Side-chain changes in a minibinder against a PIN domain protein

The target is a PIN domain-containing protein from the Terrabacteria group.

Target sequence: MSVPIVYDVNVLVTAAASGNSPFRSWPSPPPTSGNASADCVGVANDAAEFSLWLSPHILSNTDRVLSQLFKWEQDRVDAYLAALDAIVEQSGGEVIDPPRTVHDCPDHEDNLVLDLAAEVGALLVVSNDADLISMSPWRGTPIVTPEVFRQKVDGMRRHTRRTR

Starting binder sequence: MSEESFPKLYAELAKLLDQMEEVERNKEKYSEEEFERRMESLRKKYQFVIRGLFLGIEYEDEYK

Structure prediction before any mutation:
């Protein structure tokens, strides 16, 4: 009964490249680190409330940004993308290539993120992009920052926790 | 701005999770069709409450 969610490219990039990178030691439960985007990836990895869905375009753009802008060695980028694939599978999501039906955004890359959200019926989209967030709610779907996502999930877990 | 406490929404999520567990525990008491109908009804309510929580919407005006 997992809730489908979608993360924008900037969430995945920031999780990997900003501040203390968490990917070798993902905590459970969600961490209270200084990297809210990494916390979002950790929440998906917990496979408790949400299924994470990705698209080839989101993965390809994450690859390009980390390799070309952050100058990561390709082996390091490939390892991170493999970790994301594992999180998708573990959480009950899938990597799918959605049809191109969204034209709401002036930025084509934002439309590609929303194409995925529409196809999988995502209940939430998480992004750091102010333009995308300003469209919330998009067709009834909230688009929130990683900080808001983490805050709300922490509240959910405090009020619904069964065991430790 | 009011730091909106959503105690009713969080409590409703916990209640819905309990109800889903109860229906699952009693699965053999239902036909497959009735089980799926009950679970789908609860899942829809769960998703509705989660959506509201992330939109920051208060669902009851008498909460003053």
């Amino acid at each position: 009964m997992s809730v489908p969610i979608v993360y924008d490219v900037n969430v995945l990039v920031t999780a990997a490249a900003s501040g203390n990178s968490p990917f070798r030691s993902w905590p459970s439960p969600p961490p209270t680190s200084g990297n809210a985007s990494a916390d979002c990836v950790g929440v998906a990895n917990d496979a408790a409330e949400f299924s994470l869905w990705l698209s080839p375009h989101i993965l390809s753009n994450t690859d390009r940004v980390l390799s070309q802008l952050f100058k990561w060695e390709q082996d390091r980028v490939d390892a991170y993308l493999a970790a994301l694939d594992a999180i998708v599978e573990q959480s009950g999501g899938e990597v799918i290539d959605p049809p191109r039906t969204v034209h709401d955004c002036p930025d084509h890359e934002d439309n590609l993120v929303l194409d995925l959200a529409a196809e999988v019926g995502a209940l939430l989209v998480v992004s750091n992009d102010a333009d995308l967030i300003s469209m919330s709610p998009w067709r009834g779907t909230p688009i929130v920052t990683p900080e808001v996502f983490r805050q709300k999930v922490d509240g959910m877990r405090r009020h619904t926790r069964r065991t430790r | 701005m009011s730091e909106e406490s959503f105690p009713k929404l969080y409590a409703e999520l916990a209640k819905l999770l309990d109800q889903m567990e109860e229906v699952e525990r009693n699965k053999e008491k239902y036909s497959e069709e009735e089980f799926e109908r009950r679970m789908e009804s609860l899942r829809k309510k769960y998703q509705f409450v989660i959506r509201g929580l992330f939109l920051g919407i208060e669902y009851e005006d008498e909460y003053k």

However plausible they look, the structures and binding effects described here are computed predictions, not measurements.

1. With L55P, the modelled interface deteriorates sharply. Binder L55, in helix 2, rests against target P137 and P142, and the mutant cannot be placed reliably on the target. Proline lacks both leucine's reach and the backbone NH that helices use for hydrogen bonding, and either loss could matter. The starting sequence remains the working design.

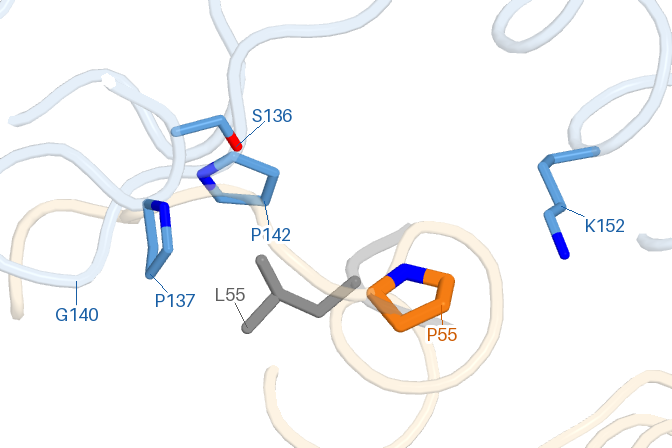
L55P overlaid on the earlier pose, with the old side chain gray, the new one orange and target residues, including P137 and P142, blue. Dashes in these pictures mark polar contacts in a single prediction; the text goes by what most predictions agree on, which may be fewer bonds.

2. E21D leaves the modelled interface about the same and is not kept. Aspartate is one carbon shorter than glutamate, yet from this spot on helix 1 it still forms the salt bridge to target R162, which binder L17 now touches too. Preserving the charge probably explains the tolerance.

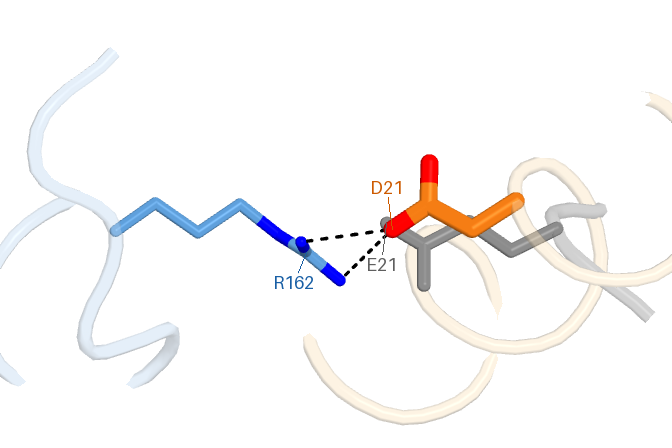
E21D beside target R162.

3. P7E+R43F improves the modelled interface and becomes the working design. In helix 1, P7 has no lasting contact, whereas E7 hydrogen-bonds to target H159. In helix 2, R43 meets only target M1, while the phenylalanine ring covers M1, S2 and V3, a largely nonpolar stretch. Binder F6 also gains contact with target K152, as the backbone of binder L53 loses its hydrogen bond to that lysine. Either change, or both, could account for the gain.

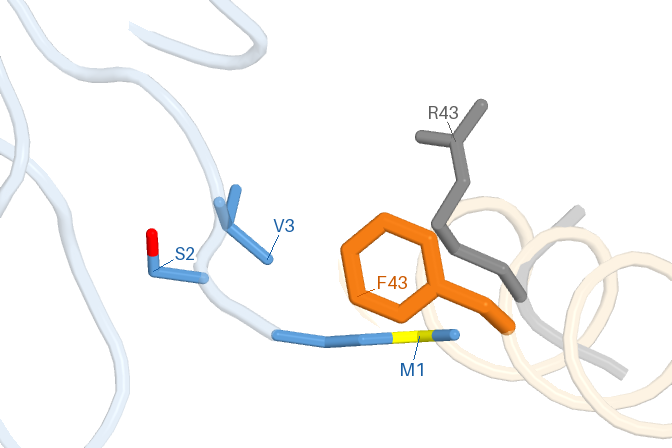
R43F with target M1, S2 and V3.

4. The modelled interface deteriorates with L17E+E21Y+Q47D, so this mutant is dropped. Binder L17 lies against target T160 and R162, but glutamate only grazes T160. Position 21 has no stable partner before or after, and position 47 trades target L123 for V3. The whole binder shifts, forming a salt bridge from its D18 to target R164 while its I50 leaves target L123. Putting charges at two packing positions may be the cost, though neither is tested alone.

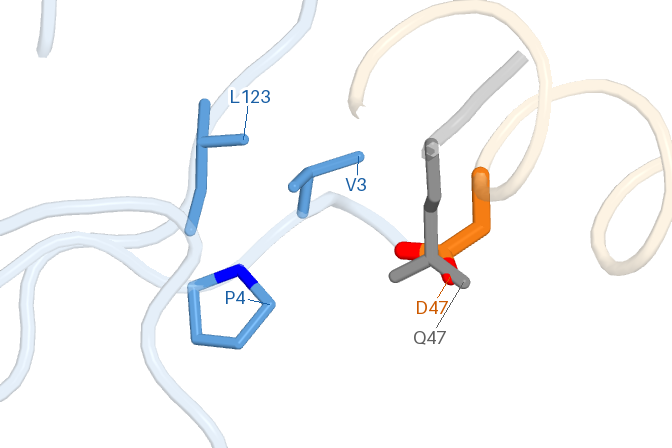
Q47D with target V3, P4 and L123.

5. E3Q+L53D+F54M makes the modelled interface deteriorate severely and is discarded. In the working design, E3 pairs with target R158, L53 leans on target K152 and M156, and F54 sits among target L124, P142, V144, F149 and K152. The mutant has no dependable binding pose. It removes a charge pair, puts an acid in place of a leucine and gives up an aromatic ring, so the blame cannot be divided.

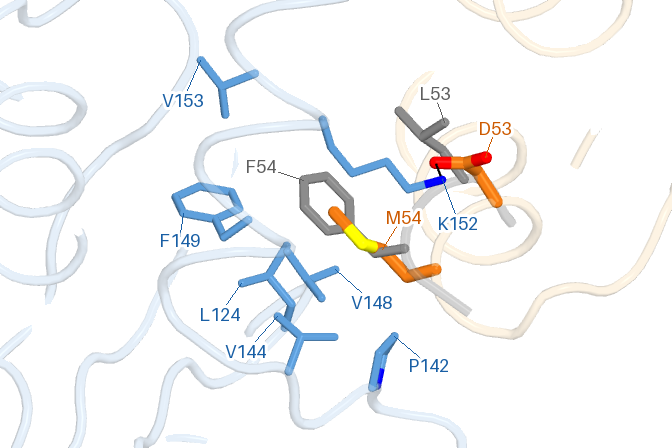
F54M and L53D near target L124, P142, V144, F149 and K152.

6. With F6E, the modelled interface improves greatly, and the change is carried forward. Phenylalanine at this helix 1 position simply lies against target K152, whereas glutamate forms a salt bridge with it. The lysine's positive charge apparently makes an acid a much better partner here than a nonpolar ring.

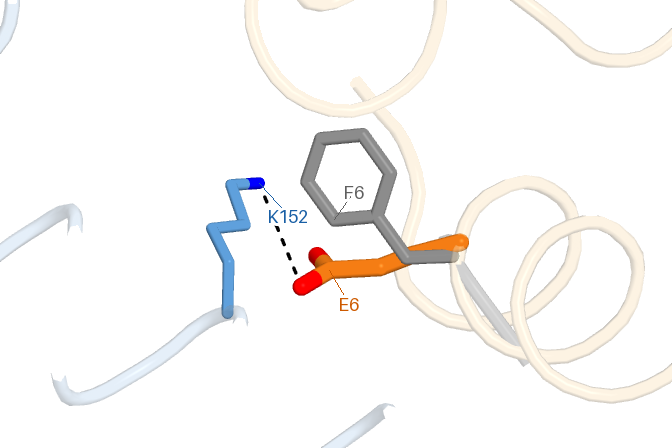
F6E beside target K152.

7. Y46K causes the modelled interface to deteriorate, so tyrosine stays. Its ring, on helix 2, presses against target V3, while lysine only brushes M1 and V3. Binder L53 regains its backbone hydrogen bond to target K152, but binder Y10, A14 and Q47 lose their contacts with target K152, H159 and L123, respectively. A broad ring probably suits this nonpolar patch better than a flexible, charged chain.

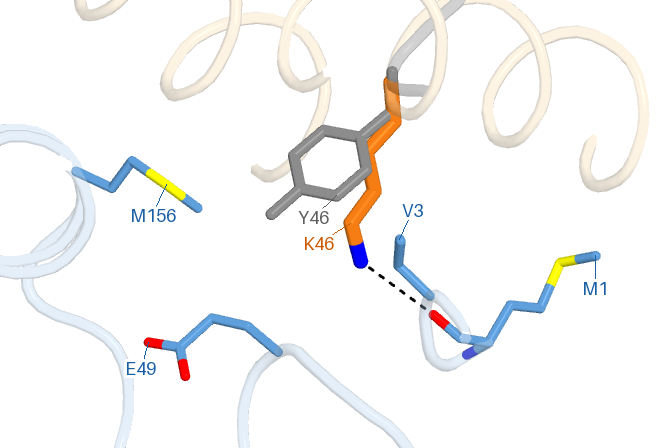
Y46K with target M1, V3, E49 and M156.

8. The modelled interface holds steady with L17V, and the working design stays as it is. The smaller valine still reaches target T160, which binder A14 now contacts as well. Leucine's full length seems unnecessary at this position.

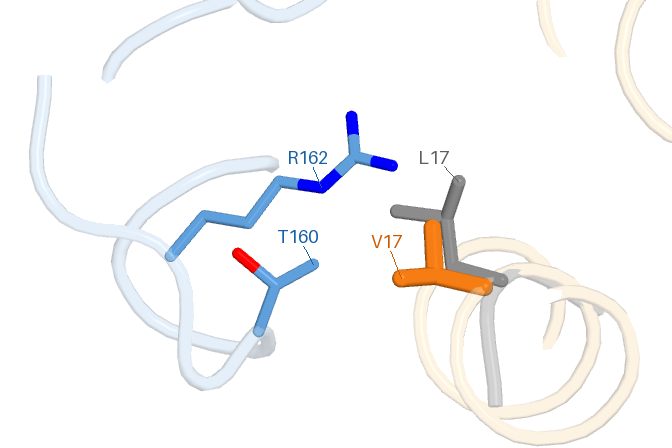
L17V with target T160 and R162.

9. Under A14Q+E21D+R51Q, the modelled interface deteriorates markedly, and none of the changes is kept. Binder A14 touches target H159, whereas glutamine reaches T160 and the backbone of R161. Position 21 swaps a salt bridge with target R164 for a hydrogen bond to T163. Q51 keeps arginine's hydrogen bond to the target G140 backbone and adds one to that of L123. However, binder E7 loses its bond to target H159, and binder Y10 parts from target K152. These losses may outweigh the new bonds.

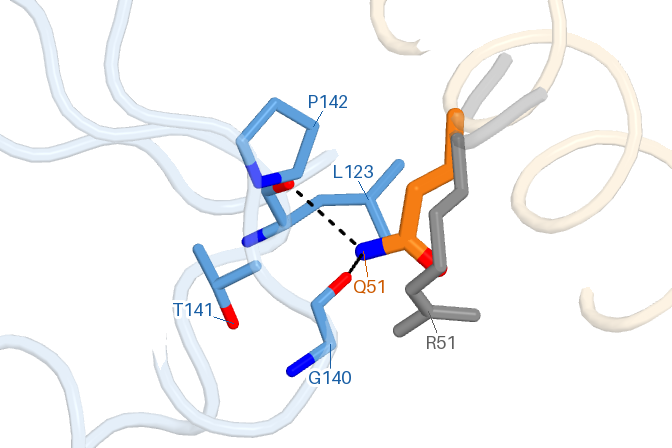
R51Q with target L123, G140, T141 and P142.

10. E7D makes the modelled interface deteriorate, and glutamate is retained. Binder E7 forms a salt bridge with target R158 and a hydrogen bond with H159. Aspartate hardly reaches that histidine, and binder A14 loses contact with it too. Since the charge is the same, length is the likely reason.

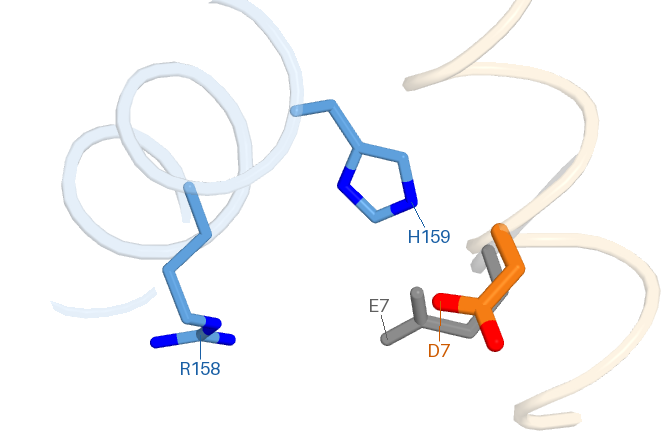
E7D with target R158 and H159.

11. The modelled interface improves with L9Y+L17V+E21D, which becomes the working design. Along helix 1, position 17 moves from target T160 to R162, and the salt bridge from position 21 switches from target R164 to R162. Neither leucine nor tyrosine at position 9 has a consistent target contact. L17V and E21D each make little difference alone in earlier designs, so the gain may come from their meeting on one arginine, from an indirect effect of Y9, or from both.

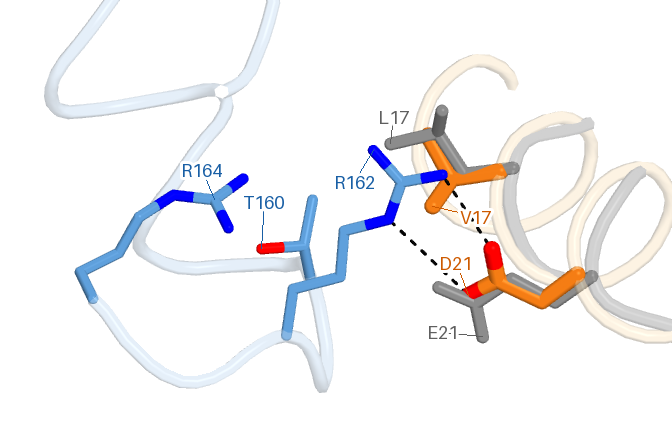
L17V and E21D with target T160, R162 and R164.

12. E62L improves the modelled interface and joins the working design. The residue lies in a loop near the binder's C terminus and makes no sustained contact with the target in either form. The contacts do not explain this result.

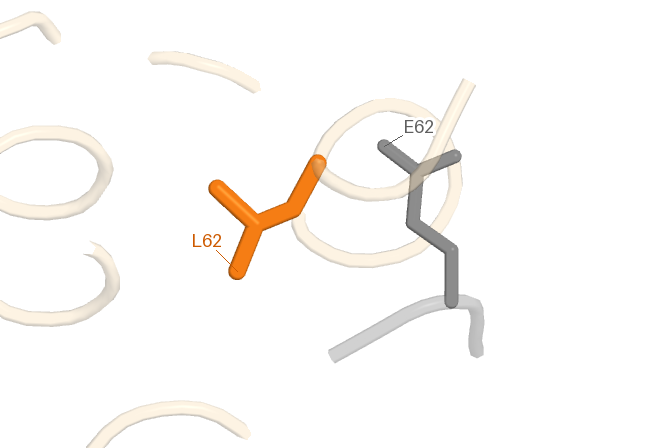
E62L, with the old binder overlaid on the new pose and no target residue near enough to draw.

13. M39R+F54Y leaves the modelled interface essentially unchanged and is not adopted. Arginine at position 39 of helix 2 touches target M1, as methionine does. Tyrosine at 54 keeps all of phenylalanine's partners, adding target V148 and a hydrogen bond to the F149 backbone, while binder L53 loses target M156. The pocket appears to accept either ring, although the added contacts bring this mutant no net gain.

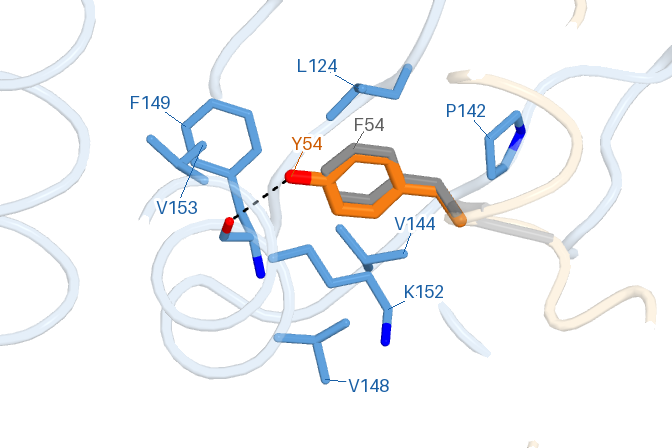
F54Y among target L124, P142, V144, V148, F149 and K152.

14. With F54S, the modelled interface deteriorates drastically, so phenylalanine stays. Its ring fits between target L124, P142, V144, F149 and K152, and with serine no convincing pose emerges. A small polar side chain presumably leaves this mostly hydrophobic pocket unfilled, which points to the ring as an anchor.

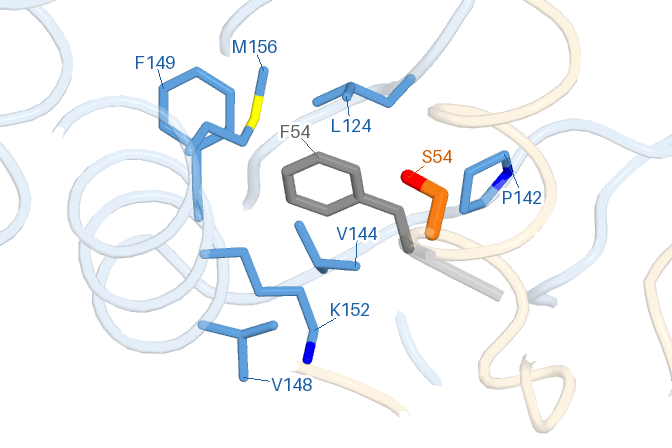
F54S overlaid on the earlier pose, among target L124, P142, V144, F149 and K152.

15. R51L makes little difference to the modelled interface, and the working design keeps arginine. Binder R51, in helix 2, lies along target L123 and G140 and hydrogen-bonds to the G140 backbone. Leucine gives up that bond but contacts target L123 and P142, so nonpolar packing may compensate.

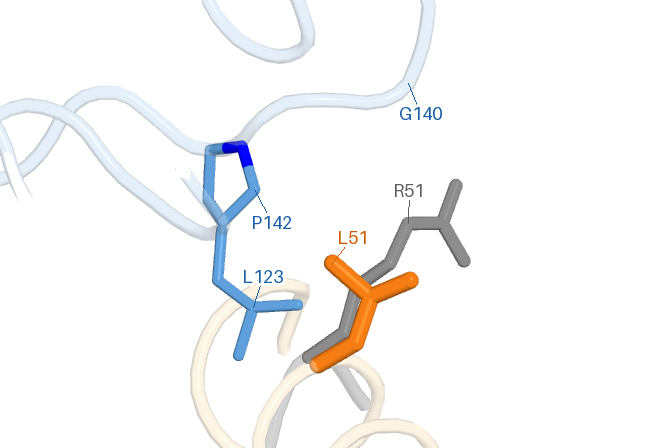
R51L with target L123, G140 and P142.

16. For A14Q+D21M+L53V, the modelled interface deteriorates steeply, and the mutant is set aside. Where binder A14 fits against target H159, glutamine only skims H159 and T160. Methionine at 21 forfeits the salt bridge to target R162, and valine at 53 keeps target K152 but loses M156, which binder F54 picks up. As in mutant 9, binder E7 and Y10 lose their links to target H159 and K152, respectively. That makes the shared A14Q a suspect, though it is never tested alone.

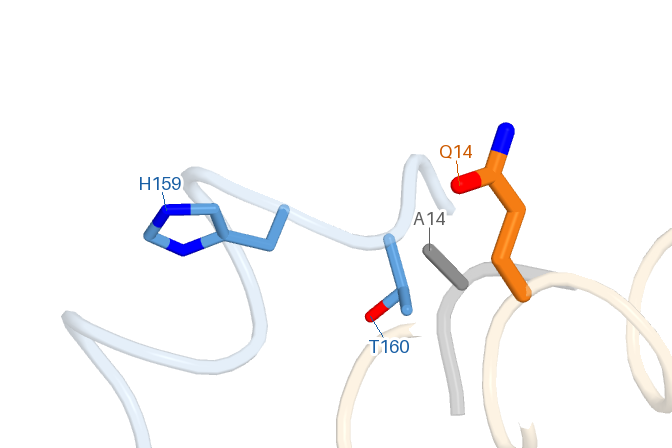
A14Q with target H159 and T160.

17. L53D makes the modelled interface deteriorate heavily and is rejected. Binder L53 nestles against target K152 and M156, and the mutant finds no reliable placement. Despite the nearby lysine, this site probably needs nonpolar contact with the methionine and the lysine's carbon chain. This change alone could be enough to explain mutant 5.

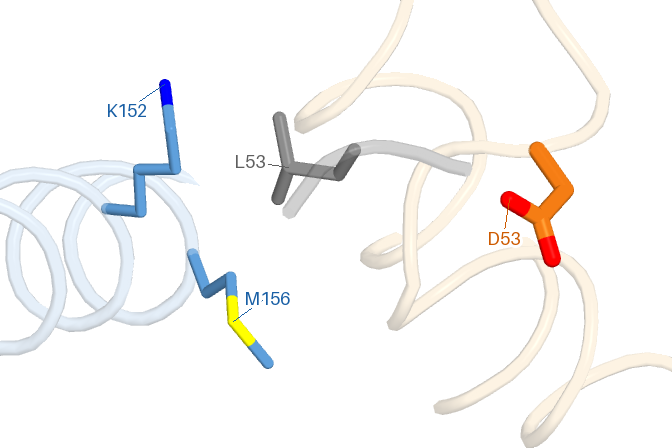
L53D overlaid on the earlier pose, with target K152 and M156.

The best design of the series carries F6E+P7E+L9Y+L17V+E21D+R43F+E62L. Its interface is predicted with confidence and is greatly improved over that of the start.

Final binder sequence: MSEESEEKYYAELAKLVDQMDEVERNKEKYSEEEFERRMESLFKKYQFVIRGLFLGIEYEDLYK

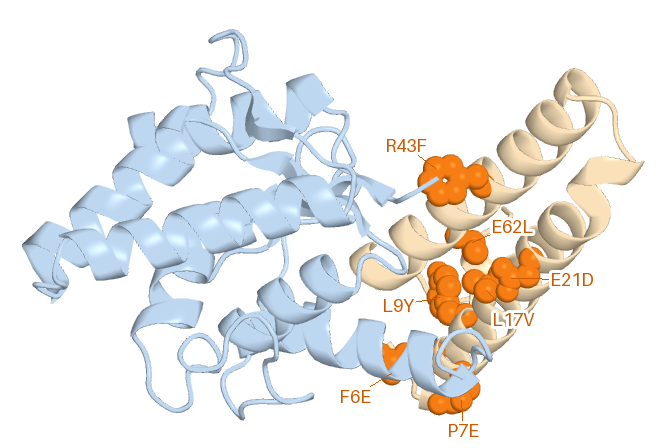
The whole final complex, with the target pale blue, the binder pale orange and the side chains that differ from the start as orange spheres.

Against this target, the predictions favor a largely nonpolar face on binder helix 2. It calls for an aromatic ring at 54 in the pocket around target L124, V144 and F149, flanked by leucines at 53 and 55. Tyrosine at 46, and possibly phenylalanine at 43, suit the target's N terminus, while position 51 accepts arginine or leucine.

On helix 1, the predictions favor well-placed acids: glutamate at 6 for target K152, glutamate at 7 for target R158 and H159, and either acid at 21 near target R162, with valine or leucine at 17. Alanine appears the safer choice at 14, and leucine at loop position 62 helps for reasons that remain unclear. The models argue against aspartate at 7 or 53, lysine at 46, serine at 54 and proline at 55.